Client: Which surface of the Bacteroidota YbjN domain-containing protein does this nanobody cover?

Target: MQPLQTYYDMIDNIIRGFGVDPAACKNAETPGQWNLKKGSAPVWIDVWKLQDQEYGYFQVMAPICQIPVNNQHIFTKDLLEINHSLYGVSFTIFKDWAYLKMIRELDGLDQSEATAMINRIGNYADEYDDKLKQKYGLATAERG

Starting nanobody: EVQLVESGGGLVQAGGSLRLSCVASGITYDLIYMAWYRQPPGNERDWVATIFGDRTNYADSVKGRFTVSRDNAKNTLYLQMNSLEPEDTATYYCWDRFNQIWGQGTLVTVSS

Backbone model:
Amino acid sequence: MQPLQTYYDMIDNIIRGFGVDPAACKNAETPGQWNLKKGSAPVWIDVWKLQDQEYGYFQVMAPICQIPVNNQHIFTKDLLEINHSLYGVSFTIFKDWAYLKMIRELDGLDQSEATAMINRIGNYADEYDDKLKQKYGLATAERG
Amino acid sequence: EVQLVESGGGLVQAGGSLRLSCVASGITYDLIYMAWYRQPPGNERDWVATIFGDRTNYADSVKGRFTVSRDNAKNTLYLQMNSLEPEDTATYYCWDRFNQIWGQGTLVTVSS
């Protein structure tokens, strides 16, 4: 197991590789947290250790849209069917919102793999924000 | 507009307990990712605790003494602080990641 700082530095390097200042993506008081955007889609990156565990985790998540008022079973089945075609990423639901999410252990994570997962979440979020909004007439996680 | 208002701070004796609240108004989103921070007098703001979905995480200095929880029906984040120490004296802030906003803070003073 590497110290968490090793993975913080890895994520900072990835963000620099996108042409973005990592400091602009952080709450300086919260280690292991980055806030990015792909188009209008927010992307949350987290590196953390589960309390009372020896394992750390890499997590990328994007809020996508509210769950529709009507036809919720059709919407949720649609998300499950979309998940079948996604690479290492899944739609999830928490309360009234749908999110794209991936999580894995930090052990064995390299920079190219982390970069791929961040890009996938960003691209899927940007794509499905529009598609689901159009199909179900939904509010999105746009900021402004 | 989204606003966060903390309350529940005050003067408490060492070994005592307090429960802080952070009420979110103007919310159109779930409070999926919220956190508590504190700023001791003359010092920088430090992370205290995070709640993210069903998971909680704590700074080492407060682990076992503080508990973060959430009541989504009331749009309220809580921080239960037990076994308070003078070193816990600080202004406590809540933070909402979804909107990236801070509350105004509530002062906790722990006397010897």

Consultant: It covers a set of strands and their adjoining loops, including an aromatic patch around target F94, W97 and Y99 and a polar one around Q33, N35 and D46. Numbering is sequential along each chain. All structures and binding outcomes here are computed predictions, not measurements.

Client: What does the Y33W/G53S mutant do?

Consultant: Predicted affinity increases greatly, making this the parent sequence. In CDR1, residue 33 trades a hydrogen bond to target Q33 for packing against D46, while residue 53 in CDR2 still only grazes target F94. The pose shifts, and binder R45 gains a salt bridge to target E29. Neither substitution can be credited alone.

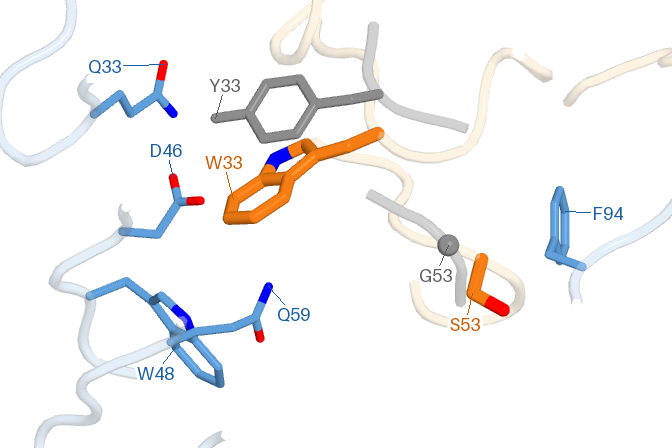
Y33W/G53S near target Q33, D46 and F94, with old side chains gray, new ones orange and target residues blue. Only one of the repeated predictions is pictured each time, with dashes for its possible hydrogen bonds; some don't hold up in repeat predictions, and the text doesn't count them.

Client: And N57S/F98T?

Consultant: Computed binding goes down sharply. In the parent, N57 only brushes target L50, whereas F98 in CDR3 rests against target W44 and M61. Threonine may be too small and polar there, but the mutant has no reliable pose to check.

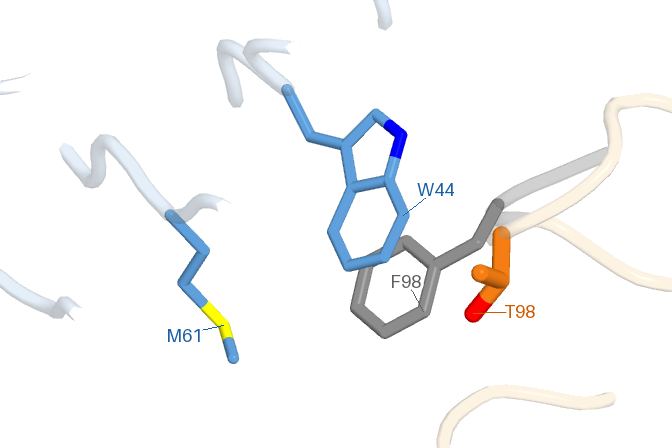
F98T, laid onto the parent's pose, beside target W44 and M61.

Client: What about Y29N?

Consultant: It is predicted to improve binding and is carried forward. Tyrosine lies against target W44, P63 and W97; asparagine keeps only W97. However, binder I27, I32 and F52 gain packing on target W97, Y99 and M61 respectively, so the change may let other residues settle closer.

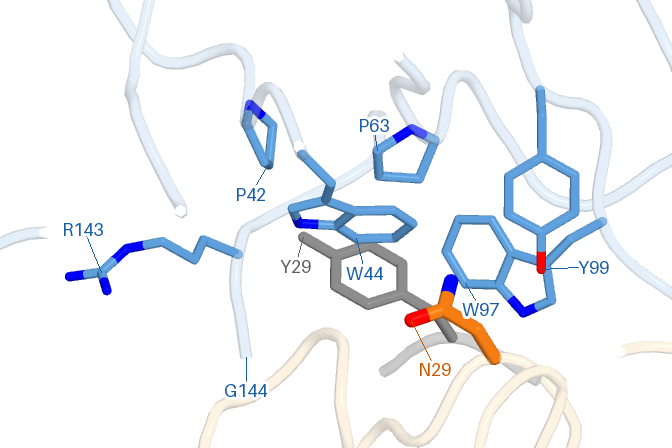
Y29N among target W44, P63, W97 and Y99.

Client: How does Y58D fare?

Consultant: Predicted affinity decreases. Either side chain at this CDR2 position scarcely reaches target Q51. Binder N57 gains contacts with target L50 and Q51 while binder W95 leaves target N27, which does not clearly explain the decline.

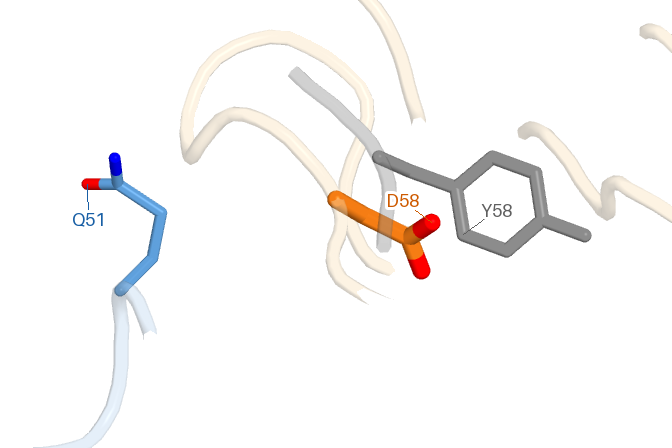
Y58D beside target Q51.

Client: And S53I/Y58F?

Consultant: This mutant is less likely to bind, by the model. Residue 53 sits against target F94 as either serine or isoleucine, and residue 58 stays at the fringe of target Q51. The contacts offer no clear cause.

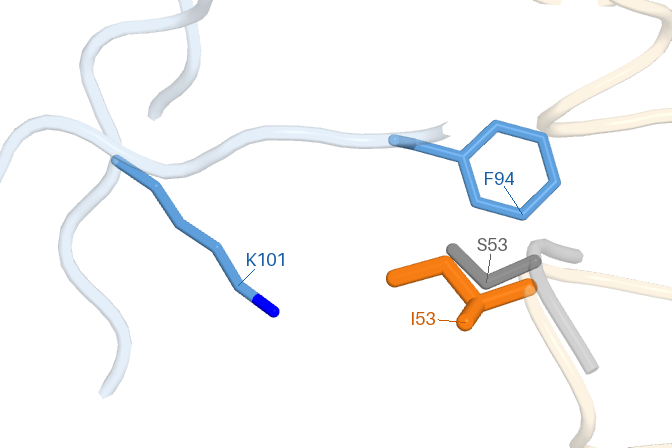
S53I near target F94 and K101.

Client: What does Y58F do alone?

Consultant: It is predicted to be tolerated, with little change, so the parent sequence stays. Residue 58 gains a backbone hydrogen bond to target Q51, while binder R55 approaches the similarly charged target K101. This points to S53I as the liability in the previous pair, perhaps because its bulk fits poorly.

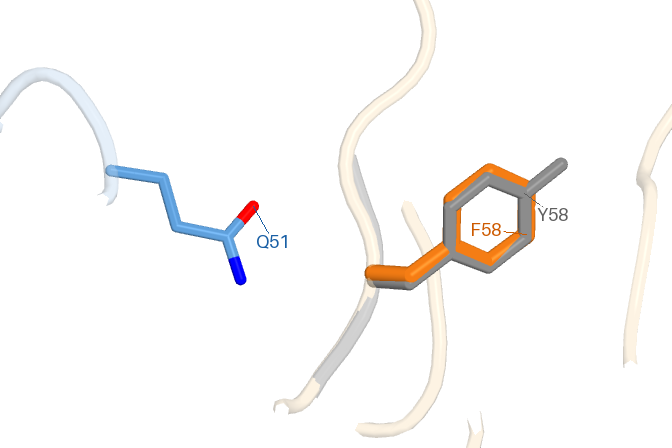
Y58F beside target Q51.

Client: What happens with N29L/R97H?

Consultant: The pair is predicted to be severely damaging, and the model cannot place the mutant reliably. The parent's N29 touches target W97. Its R97, in CDR3, forms a salt bridge with target D46 and hydrogen bonds to N35 and the backbone of W34 and I45. Shorter, mostly neutral histidine probably cannot sustain that network, though N29L may contribute.

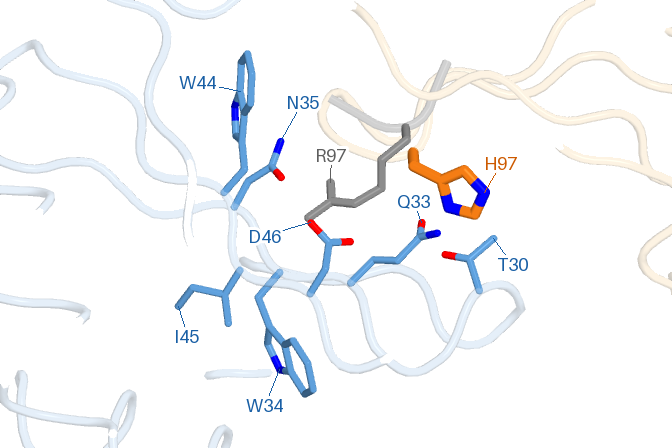
R97H, laid onto the parent's pose, among target W34, N35, I45 and D46.

Client: How about N29S?

Consultant: Computed binding goes down. Serine gives up target W97 and only skims K95, while binder I27 and D30 lose packing on target W97 and D96 respectively. Serine may be too short to hold CDR1 against this edge.

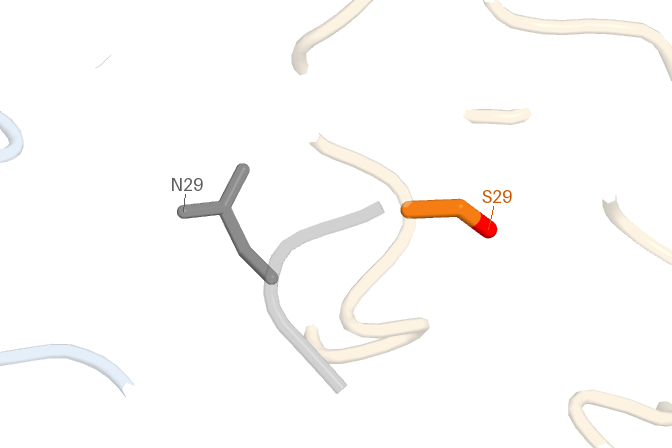
N29S, with the old binder laid onto the new pose and no target residue near enough to draw.

Client: And the reversions N29Y/S53G?

Consultant: They are predicted to impair binding. Tyrosine regains target W44 and P63, but binder I27 loses target W97, and glycine surrenders most of serine's contact with target F94. Wider contact at one position need not help the whole interface.

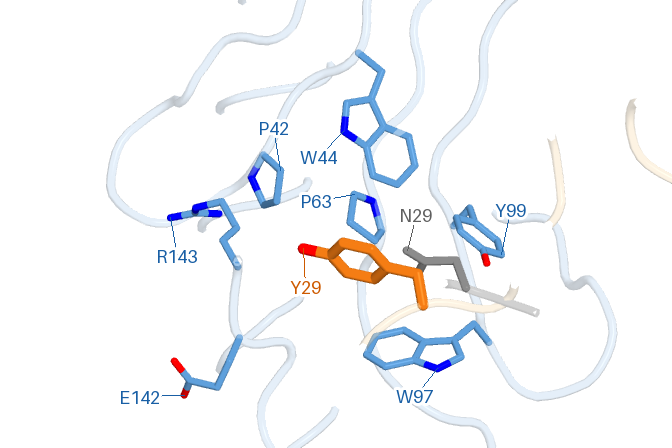
N29Y among target W44, P63 and W97.

Client: What comes of I32M/F98I?

Consultant: Predicted affinity increases, and this becomes the parent sequence. Flexible methionine keeps isoleucine's packing on target F94 and Y99. Residue 98 loses target M61 but retains W44 and its backbone hydrogen bond to N35. Binder D60 adds a backbone hydrogen bond to target Q51. The hydrophobic side chains may fit better, though this mutant cannot separate their effects.

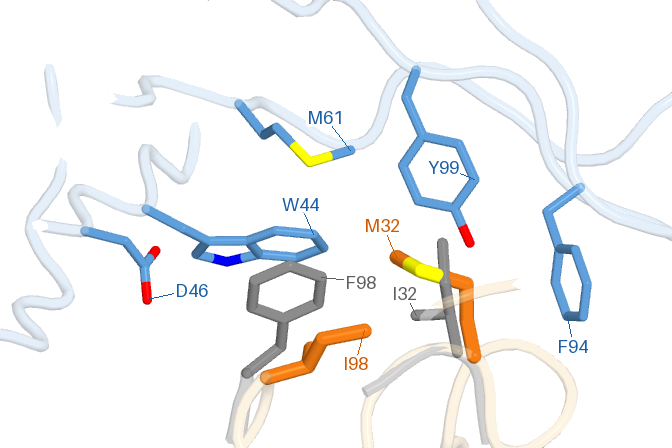
I32M/F98I near target W44, M61, F94 and Y99.

Client: What about D30T?

Consultant: It is predicted to be damaging. Threonine removes a negative charge close to target D96, but also loses the packing on that residue and the hydrogen bond to its backbone. Binder R70 leaves target F94 too. Aspartate's contacts apparently outweigh the repulsion.

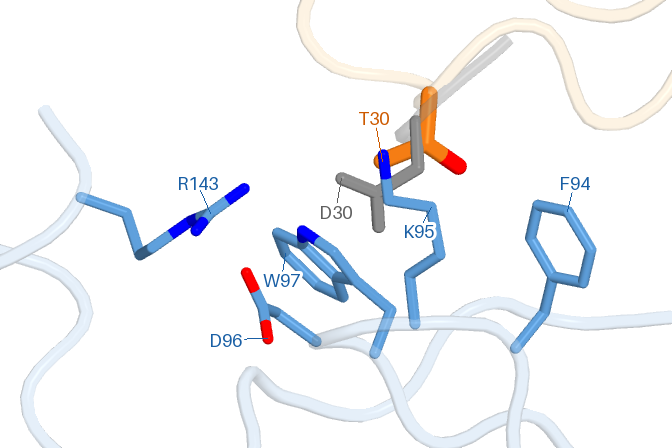
D30T beside target F94, K95 and D96.

Client: And Q100N?

Consultant: Predicted affinity decreases steeply. This CDR3 glutamine hydrogen-bonds to the backbone of target C25 and lies against N35. Asparagine, one methylene shorter, does neither and merely brushes N27, suggesting that reach matters. Binder W47 and D60 also lose their contacts with target Q51.

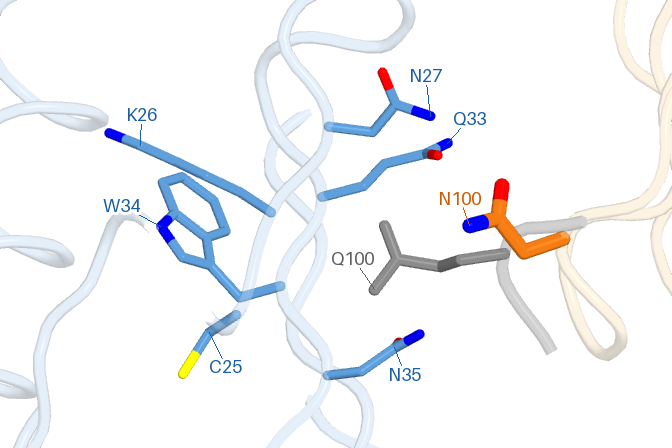
Q100N near target C25, N27 and N35.

Client: How does S53W/N99D compare?

Consultant: By the model, it is less likely to bind. Tryptophan spreads beyond target F94 to M61, T92, I93 and Y99, but binder D30 loses its hold on target F94 and D96. As with isoleucine, bulk at 53 may be the problem. Residue 99 makes no consistent contact in either form, although its new charge could matter.

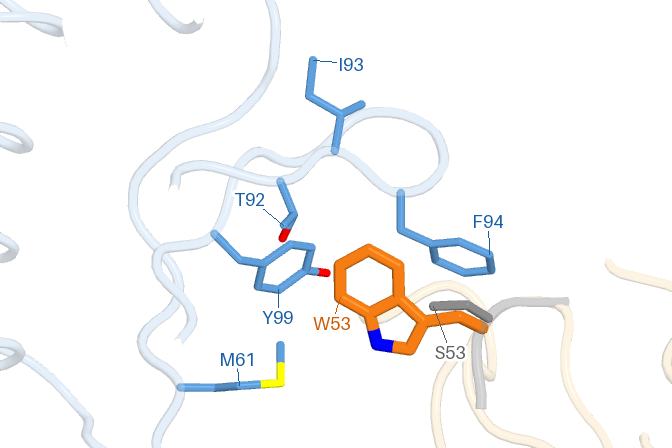
S53W among target M61, T92, I93, F94 and Y99.

Client: What does D30F/R97Q do?

Consultant: It is predicted to impair binding greatly, leaving no dependable pose. Phenylalanine's side chain cannot supply aspartate's hydrogen bond to the target D96 backbone, and neutral glutamine cannot form arginine's salt bridge with target D46. Either loss could be responsible.

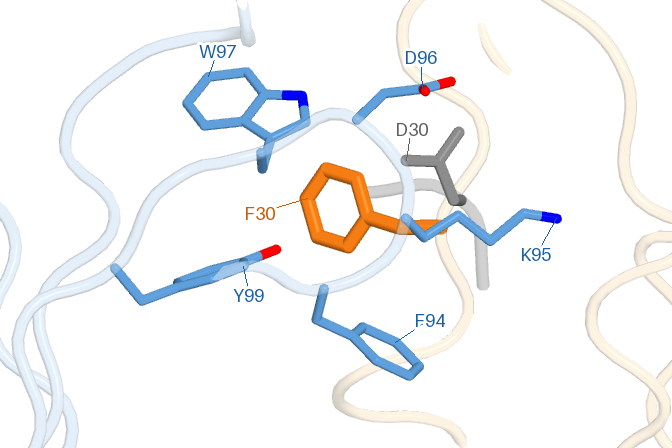
D30F near target F94, K95, D96 and W97.

Client: And I27V/R97S?

Consultant: Computed binding goes far down, again without a trustworthy pose. In this parent, I27 hardly meets target W97, whereas R97 ties into target N35, D46 and the nearby backbone. Losing arginine is the likelier cause, although it is not isolated.

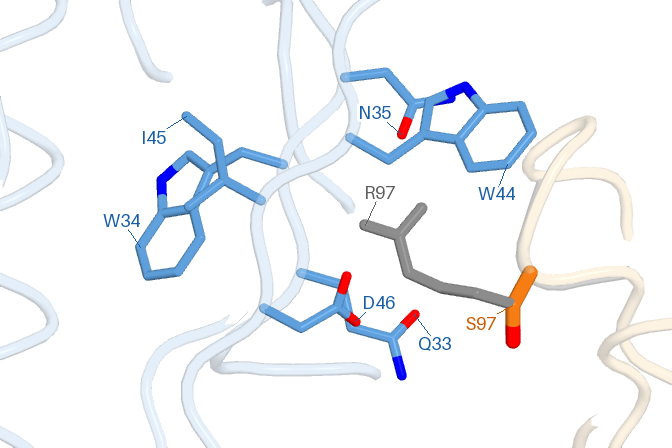
R97S, laid onto the parent's pose, among target Q33, N35 and D46.

Client: What about N29Y/M32I?

Consultant: Predicted affinity is essentially unchanged, so the parent sequence is kept. Residue 29 exchanges a hydrogen bond to target Y99 for packing on W44 and P63, while residue 32 stays against target F94 and Y99. This mutant differs from the earlier Y33W/G53S parent only by F98I, which suggests that I98 is itself helpful.

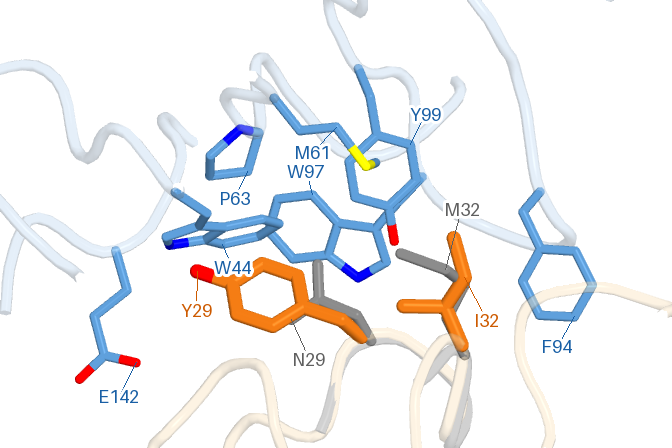
N29Y/M32I near target W44, P63, F94, W97 and Y99.

Client: Which design comes out best overall?

Consultant: The one carrying Y29N/I32M/Y33W/G53S/F98I. It is far more likely to bind than the starting nanobody, by the model, and its interface is predicted with confidence.

Final sequence: EVQLVESGGGLVQAGGSLRLSCVASGITNDLMWMAWYRQPPGNERDWVATIFSDRTNYADSVKGRFTVSRDNAKNTLYLQMNSLEPEDTATYYCWDRINQIWGQGTLVTVSS

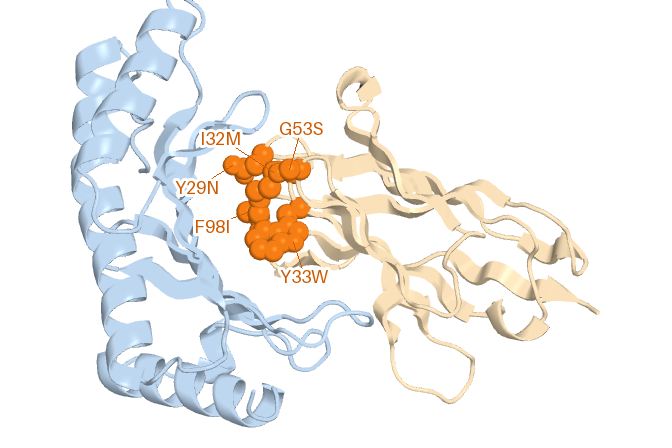
The final complex, with the target pale blue, the binder pale orange and side chains that differ from the start as orange spheres.

Client: So what does this target want from a binder?

Consultant: On the polar side, the predictions favor long CDR3 side chains: R97 to engage target N35, D46 and nearby backbone, and Q100 to reach the backbone of target C25. Alongside them, binder W33 covers target D46, and a hydrophobic residue at 98, preferably isoleucine, meets target W44.

On the aromatic side, they favor methionine or isoleucine at 32 against target F94 and Y99, a compact serine at 53, and D30 bonding to the backbone of target D96. Binder position 29 should reach target W97, with asparagine preferred in one background and tyrosine tolerated in another. Framework R45 and K63 add salt bridges to target E29 and D52.

The predictions argue against shortening binder residues 97 or 100, replacing D30, adding bulk at 53, or placing serine at 29, aspartate at 58 or, probably, threonine at 98.